The target is the probable chemoreceptor glutamine deamidase CheD from an unclassified member of the Planctomycetota, with this sequence: MEEKDVPIGQWVAAEGPVTLAAQGVGSCLVLTLYDRKRRSGALAHAMLPTANGASKETENNSRYVDRAVREMLQRMLDQGSQRGDLQAKIAGGANMFDAPGRDIGKENVSSAKEALRRENVSLVAECVGGANGRSIEFCVTSGVMTIKTKL
The binder is a 64-residue designed miniprotein, which starts as: MSEFSRNRLLIEARLGDDGKQKVSLFFLGNGSPEFYYRLVKRRARAIPEEVAEAALEILKRRMQ

Backbone model:
């Protein structure tokens, strides 16, 4: 099985027998979309909850959860997917800081859920929060997300 | 020394398309991973407290 790393701030869509991977996921959010009929999918490795108005100038928008969800969804729709066939999964969003005023991980999770709800895409599973980093693998043809947490 | 070779616990969760989560707990020593616990939940949202408690108990035993 081919494996392809998805760096922080990026997303990848794929078809065929490939595993998409995200390493070192702390407060970042990993979101996958899977089309069970087409056996295709995408993985986003996003780091911040929302782009707000100031960040719309031609920058790589995939670092923002809300933008990554919209971009991934549009790509899959353009490839022939239907919203009703898509299943989303999320993982990550840990709070690993000792003295945080702001819980970026929790904000990332909330942004993902809100974006999925607005786009009417089903969130079927999650493994979020906590204090530990994760490594995530997503099998594009099966839709299975495997999450590894080392203590 | 790698983090996989020394007294580490691995919590592995497989999230399928049926909404079920299979959570497995392994002890990572110098040999093959030892399987300790599997929980299947219908609507898992995070690692269950039961798995966290089991992991802590195993760590305590192995550290002695």
């Amino acid at each position: 099985m081919e494996e392809k790393d998805v760096p922080i701030g990026q997303w990848v869509a794929a078809e065929g027998p490939v595993t998409l991977a995200a390493q070192g996921v702390g407060s970042c959010l990993v979101l996958t979309l899977y089309d069970r009929k087409r056996r295709s999918g995408a993985l986003a490795h996003a780091m911040l909850p929302t782009a707000n108005g100031a960040s719309k100038e031609t920058e790589n928008n995939s670092r923002y959860v809300d933008r990554a969800v919209r971009e991934m969804l549009q790509r899959m729709l353009d490839q022939g997917s239907q919203r009703g066939d898509l299943q989303a999964k999320i993982a990550g969003g840990a709070n690993m800081f000792d003295a945080p005023g702001r819980d970026i991980g929790k904000e990332n999770v909330s942004s993902a859920k809100e974006a999925l709800r607005r786009e009417n895409v089903s969130l079927v599973a999650e493994c979020v929060g906590g204090a530990n980093g994760r490594s995530i693998e997503f099998c594009v043809t099966s839709g299975v997300m495997t999450i590894k947490t080392k203590l | 020394m790698s983090e996989f070779s020394r007294n580490r616990l691995l919590i592995e969760a497989r999230l399928g398309d049926d909404g079920k989560q299979k959570v497995s707990l392994f002890f990572l020593g110098n040999g093959s991973p030892e399987f300790y616990y599997r929980l299947v939940k219908r609507r898992a949202r995070a690692i269950p407290e039961e798995v966290a408690e089991a992991a802590l108990e195993i760590l305590k035993r192995r550290m002695q």

Where does the starting binder sit? Its first strand runs along the target strand from Met145 to Leu151. Backbone hydrogen bonds pair the binder's Leu9, Ile11, Ala13 and Leu15 with the target's Leu151, Thr149, Ile147 and Met145. The binder's Leu15 also packs among the target's Ala125, Glu126, Met145 and Ile147, and Arg45, on the binder's helix, forms a salt bridge with the target's Glu126. Every structure and effect here is computed from modelled interfaces; none is measured by experiment. Each trial edits the incumbent, the best design so far.

Would the L9F variant be a stronger or a weaker predicted candidate for binding the target? Neither; it is modelled as equivalent, and the incumbent stays. Residue 9 lies early in the binder's first strand. Phe9 keeps Leu9's backbone hydrogen bond with the target's Leu151 and still packs against it. Both side chains are nonpolar, which probably explains why the swap matters so little.

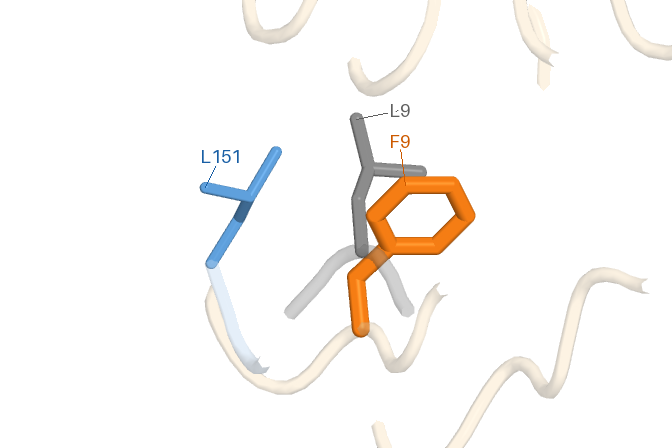
Close-up of L9F with the target's Leu151; the old side chain is gray, the new one orange and the target's residues blue. Each close-up shows one of several predicted models, with close polar atoms joined by dashes; only those that persist from model to model count as bonds in the text.

Does combining L9Y with R45I weaken the modelled interaction? Yes, it is predicted to weaken it, so the incumbent stays. Leu9 bonds to and packs on the target's Leu151, while Arg45 pairs with the target's Glu126. With both edits, the model settles on no reliable contacts for either residue. Ile45 has no charge to offer Glu126, a likely cost, though the trial cannot separate the two edits.

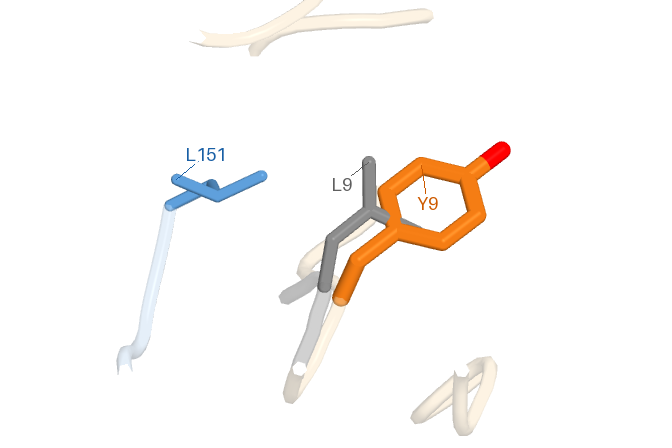
Close-up of L9Y with the target's Leu151.

Is predicted binding to the target preserved in the L15F variant? No, it's reduced, and the incumbent stays. Leu15, near the end of the binder's first strand, packs on the target's Ala125, Glu126, Met145 and Ile147. Phe15 has no dependable placement there. Phenylalanine is bulkier than leucine, so it may simply be too large for this spot.

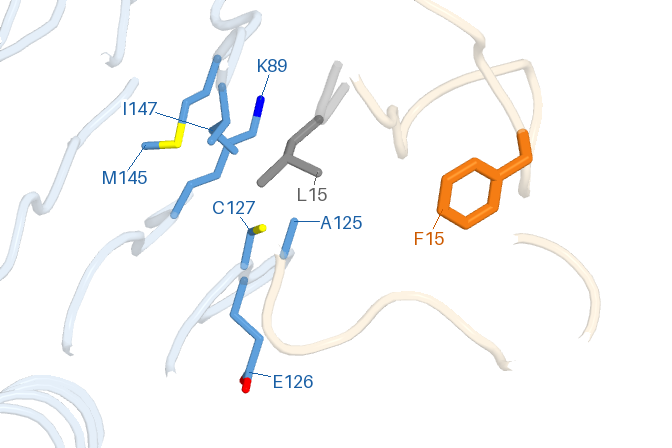
Close-up of L15F, laid onto the earlier design's pose, with the target's Lys89, Ala125, Glu126, Cys127, Met145 and Ile147.

Would the L15K variant be a stronger or a weaker candidate? Weaker, by prediction; the incumbent is unchanged. The same leucine is replaced, this time by a long, positively charged side chain, and again the model cannot place it with confidence. A charge probably sits poorly beside the target's nonpolar Ala125, Met145 and Ile147.

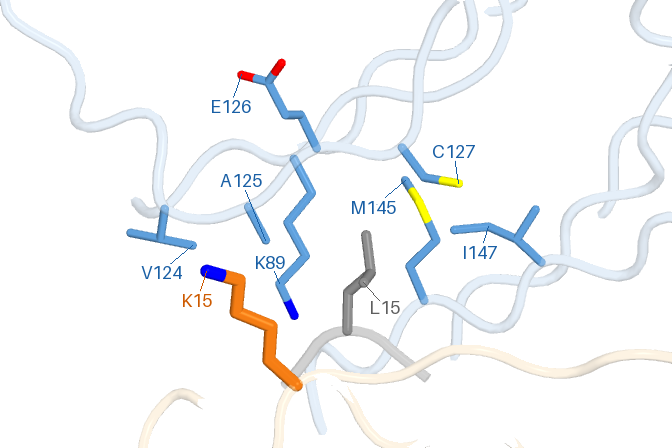
Close-up of L15K, laid onto the earlier design's pose, with the target's Lys89, Val124, Ala125, Glu126, Cys127, Met145 and Ile147.

Does the double edit L9F and L15F weaken the interaction? Yes, the model expects it to, and the incumbent stays. Leu9's contacts with the target's Leu151 and Leu15's broader packing both give way to an uncertain interface. Since L9F alone is about neutral and L15F alone is worse, residue 15 is the likelier source of the loss.

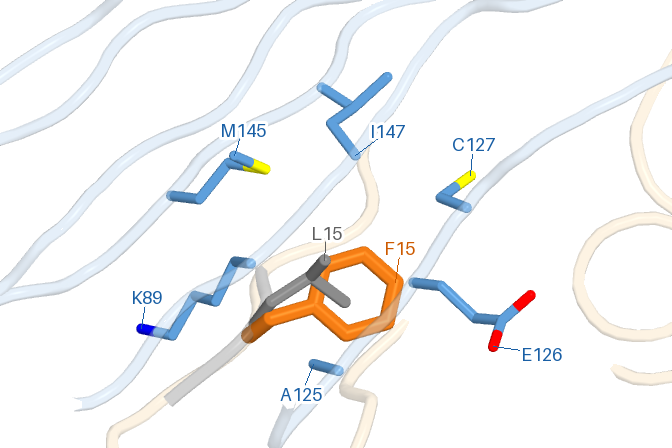
Close-up of L15F with the target's Lys89, Ala125, Glu126, Cys127, Met145 and Ile147.

Is predicted binding preserved when F4M, L15A and Q21F are made together? No, it's reduced; the incumbent holds. The binder's Phe4, in a loop, makes no steady contact with the target, and Gln21, on the second strand, only grazes the target's Glu126 and Cys127. Leu15 is the one with substantial contacts. Alanine is much smaller and probably fills less of that space, but the three edits are not tested apart.

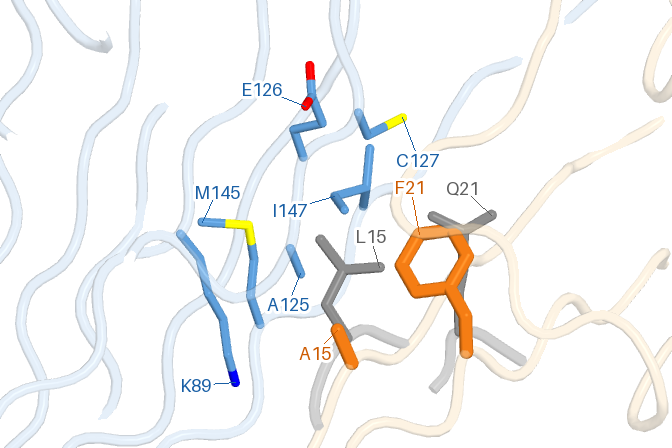
Close-up of L15A and Q21F with the target's Lys89, Ala125, Glu126, Cys127, Met145 and Ile147.

Would the I11Y variant be a stronger or a weaker candidate? Weaker, the model suggests, so the incumbent stays. Ile11, midway along the binder's first strand, has a backbone hydrogen bond with the target's Thr149 and packs on Leu151. No trustworthy contacts are modelled for Tyr11. Its larger, partly polar side chain is probably a poor substitute for isoleucine.

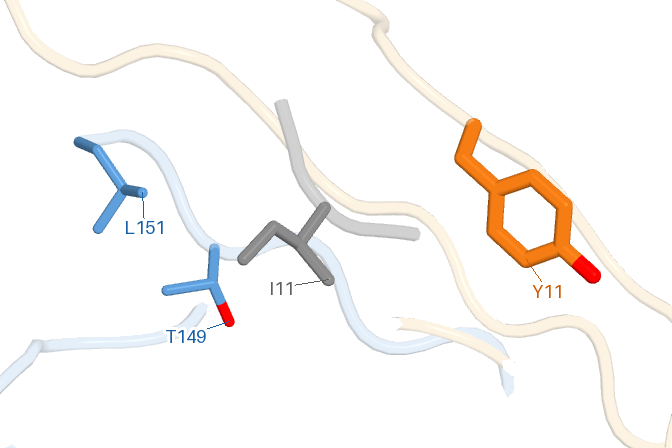
Close-up of I11Y, laid onto the earlier design's pose, with the target's Thr149 and Leu151.

Does pairing L15R with R45E weaken the interaction? Yes, according to the prediction, and the incumbent stays. Before the edits, Leu15 packs on the target and Arg45 forms a salt bridge with the target's Glu126; afterward, neither position is modelled reliably. Glu45 would bring a negative charge toward a negative residue, a likely penalty, though L15R may contribute as well.

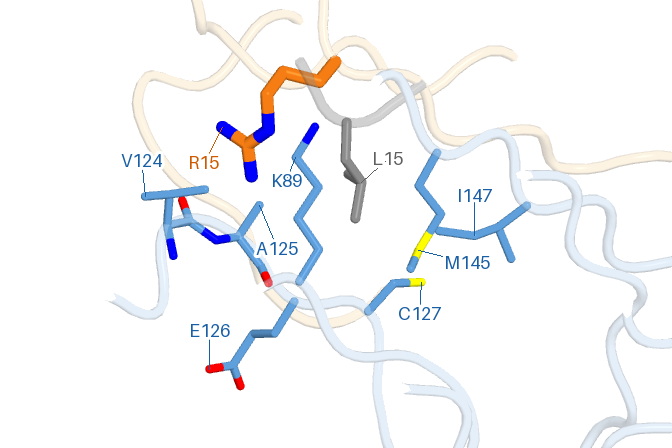
Close-up of L15R, laid onto the earlier design's pose, with the target's Lys89, Val124, Ala125, Glu126, Cys127, Met145 and Ile147.

Is predicted binding preserved in the variant carrying L9Q and E12N? No, it's reduced, leaving the incumbent in place. Leu9 packs on the target's Leu151, and Glu12, also on the binder's first strand, lies against the target's Thr146 and Lys148. The new contacts are too uncertain to read. Polar glutamine is probably a worse partner for Leu151 than leucine is, but E12N's share is unknown.

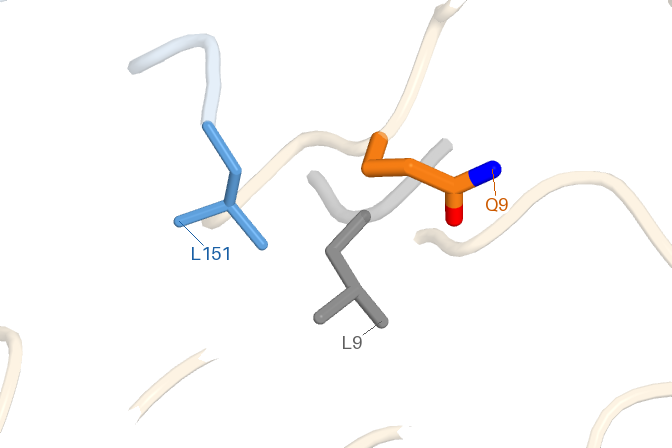
Close-up of L9Q with the target's Leu151.

Would the variant with E3D and R14W be a stronger or a weaker candidate? Weaker, by prediction; the incumbent stays. The binder's Glu3, in a loop, has no steady contact with the target, while Arg14, on the first strand, packs on the target's Thr146. Trp14 is far bulkier and may not be accommodated, but the contacts do not settle the cause.

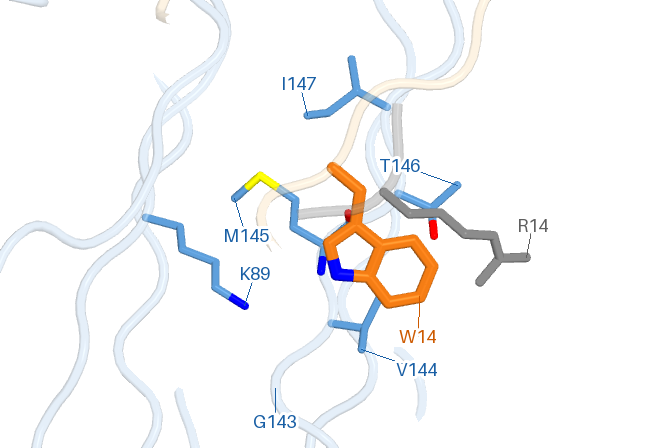
Close-up of R14W, laid onto the earlier design's pose, with the target's Lys89, Gly143, Val144, Met145, Thr146 and Ile147.

Does G19I weaken the interaction? Yes, the model predicts, and the incumbent is kept. Gly19, on the binder's second strand, only brushes the target's Val124, so there is little contact to lose. The old contacts therefore don't explain the result; the added bulk of isoleucine may be what is unwelcome.

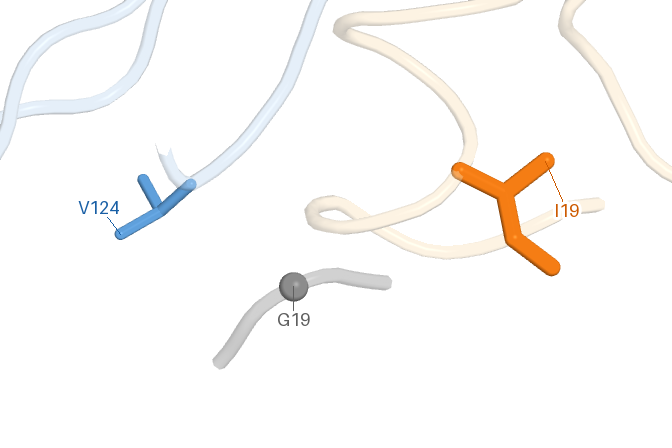
Close-up of G19I, laid onto the earlier design's pose, with the target's Val124.

Is predicted binding preserved with I11L and G19Y together? No, it's reduced, and the incumbent stays. Ile11 bonds through its backbone to the target's Thr149 and packs on Leu151; Gly19 merely skims Val124. Neither new side chain is placed reliably. Leucine resembles isoleucine in size and polarity, so the bulky Tyr19 is the likelier problem, though this is not isolated.

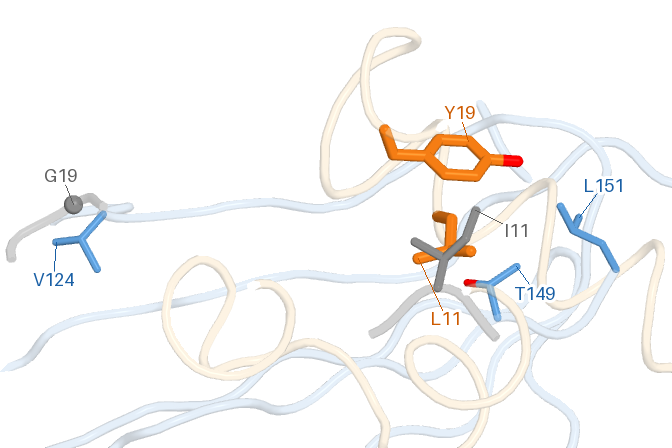
Close-up of I11L and G19Y, laid onto the earlier design's pose, with the target's Val124, Thr149 and Leu151.

Would the variant with L15Q and A44R be a stronger or a weaker candidate? Weaker, it is predicted, so the incumbent stays. Leu15 packs against the target's Ala125, Glu126, Met145 and Ile147, and the helix residue Ala44 touches Glu126 only lightly. The modelled contacts of both replacements are unreliable. Polar Gln15 probably suits its nonpolar neighbors less well, but A44R cannot be cleared.

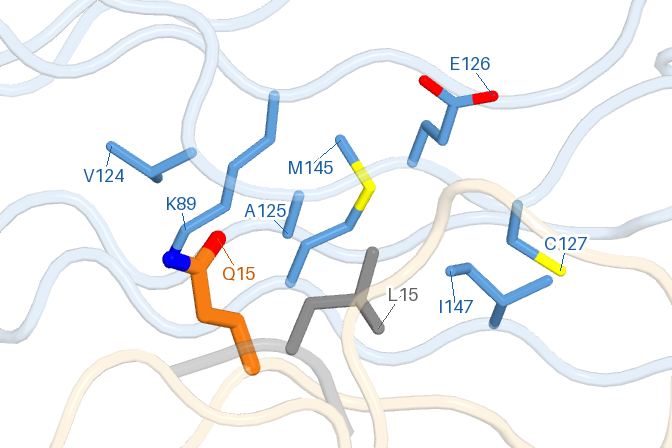
Close-up of L15Q, laid onto the earlier design's pose, with the target's Lys89, Val124, Ala125, Glu126, Cys127, Met145 and Ile147.

Does the pair E12T and D17E weaken the interaction? No, the interaction is predicted to tighten, by a large margin, and this variant becomes the incumbent. Thr12 touches the target's Thr146, Ile147 and Lys148 more lightly than Glu12 touched Thr146 and Lys148. Asp17, in the loop after the first strand, only skimmed the target's Gln87 and Lys89; Glu17 packs on Arg36 and forms a salt bridge with it. That opposite-charge pairing plausibly helps. The whole pose also shifts, however, with the binder's Arg8 now packing on the target's Lys150 and Leu151, so neither edit earns sole credit.

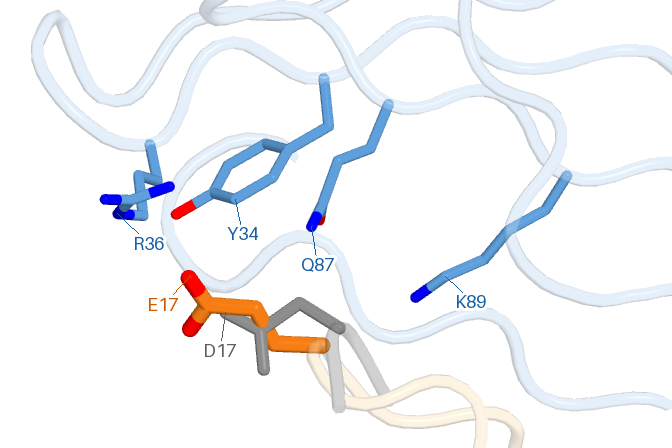
Close-up of D17E with the target's Tyr34, Arg36, Gln87 and Lys89.

Is predicted binding preserved in the I11V variant? Preserved and improved; it becomes the incumbent. Val11 keeps both of Ile11's contacts, the backbone hydrogen bond with the target's Thr149 and the packing on Leu151. They don't explain the gain. Perhaps the slightly smaller side chain lets its surroundings settle better: the binder's Leu10 now packs on the target's Lys150, Thr12 on Lys148 and Pro48 on Val128.

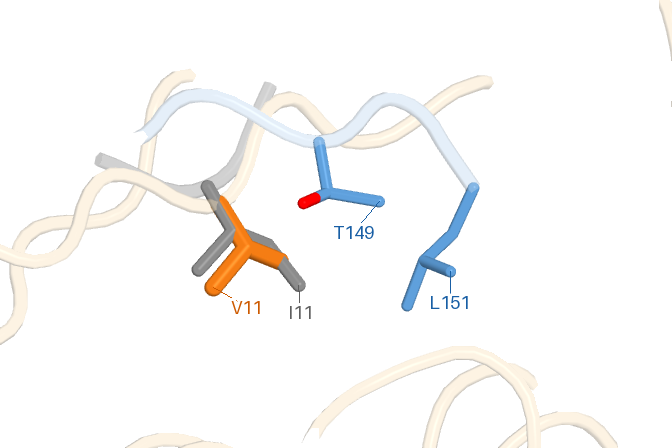
Close-up of I11V with the target's Thr149 and Leu151.

Would the variant with L9F, E17D and A46L be a stronger or a weaker candidate? Much weaker, by prediction, so the incumbent stays. Phe9 keeps the backbone bond with the target's Leu151 and adds packing. Leu46, on the helix, keeps its backbone bonds with Ala131 and Asn132 but packs on Ala131 instead of Asn132. Asp17 holds the salt bridge with Arg36 yet loses Glu17's packing on Tyr34, perhaps because it is shorter. The binder's Arg8 also loses its contacts with Lys150 and Leu151. Which edit does the harm remains unresolved.

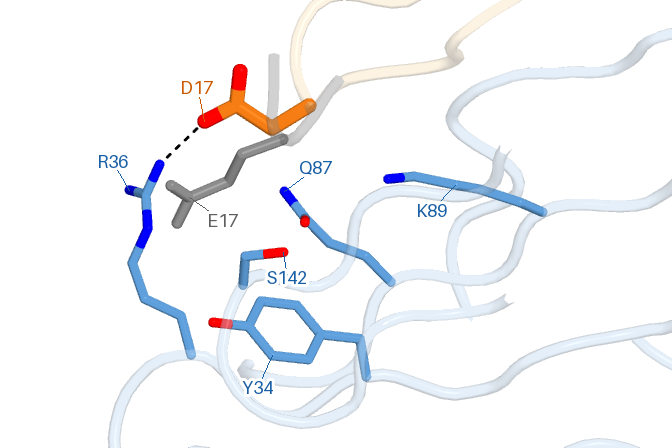
Close-up of E17D with the target's Tyr34, Arg36, Gln87, Lys89 and Ser142.

Does L15R, now made alone, weaken the interaction? Yes, it is predicted to weaken it greatly, and the incumbent stays. The backbone of residue 15 still bonds to the target's Lys89 and Met145, and Arg15's side chain gains a hydrogen bond to the backbone of Glu126. But packing on Glu126, Met145 and Ile147 disappears. The new polar contact probably cannot repay the lost nonpolar packing.

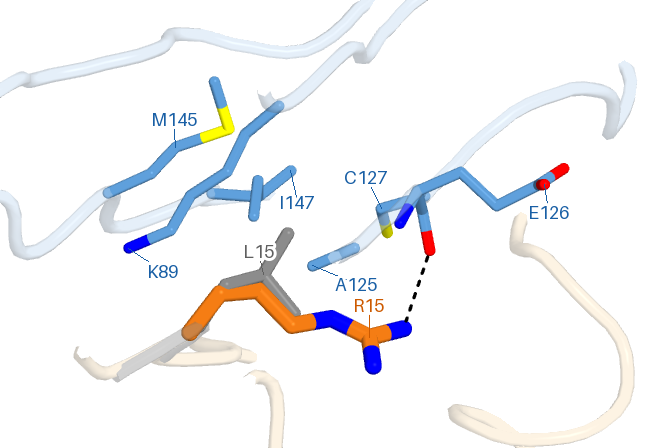
Close-up of L15R with the target's Lys89, Ala125, Glu126, Cys127, Met145 and Ile147.

Is predicted binding preserved when L10E, G16D and Q21M are combined? Preserved and improved; this variant becomes the incumbent. On the first strand, Leu10 packs on the target's Lys150, whereas Glu10 packs on Lys148, and Asp16 retains Gly16's backbone hydrogen bond to Lys89. On the second strand, Gln21 had no steady contact, while Met21 packs on Cys127. The binder's unedited Asp18 also gains a salt bridge with Arg36. Added negative charge near the target's lysines is a plausible benefit, but the three edits share the credit.

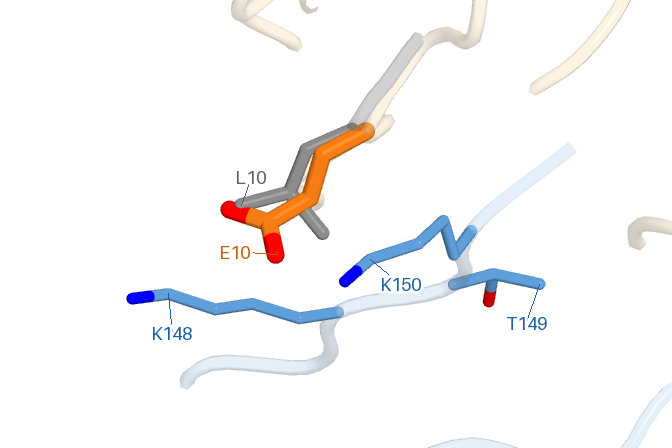
Close-up of L10E with the target's Lys148, Thr149 and Lys150.

That variant is the overall best, predicted to be far better than the starting design: MSEFSRNRLEVTARLDEDGKMKVSLFFLGNGSPEFYYRLVKRRARAIPEEVAEAALEILKRRMQ

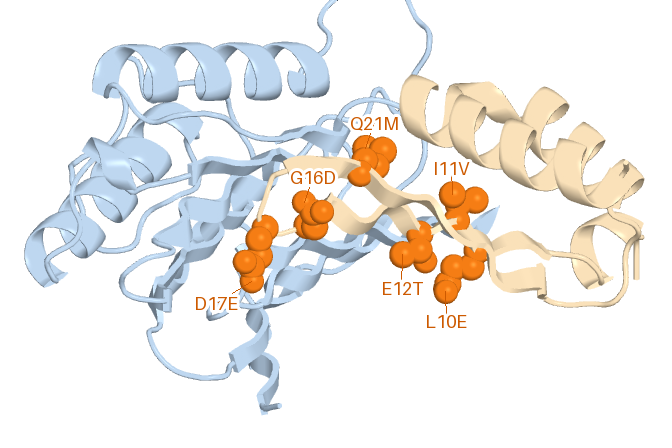
The whole final complex, with the target pale blue, the binder pale orange and the side chains that differ from the start (Glu10, Val11, Thr12, Asp16, Glu17 and Met21) as orange spheres.

So what does this target want from a binder? The predictions favor a strand laid along Met145 to Leu151 of the target, with binder residues 9, 11, 13 and 15 holding the backbone pairing. Position 15 is the most demanding: leucine outranks every replacement tried, and Phe, Lys and Arg each lose on their own, so large or charged side chains are best avoided there. Position 11 favors a compact nonpolar residue, valine over isoleucine, and disfavors tyrosine. Position 9 accepts leucine or phenylalanine almost equally in the starting design; polar choices fare worse only alongside other edits.

Around that core, the predictions favor acids facing the target's basic residues: Glu17 toward Arg36 and Glu10 beside Lys148, both seen only in combinations. Met21 against Cys127 carries the same doubt. Gly19 is best left small, since isoleucine there is predicted to hurt. Arg45 is best not swapped for glutamate or isoleucine, though each was tried only with a second edit.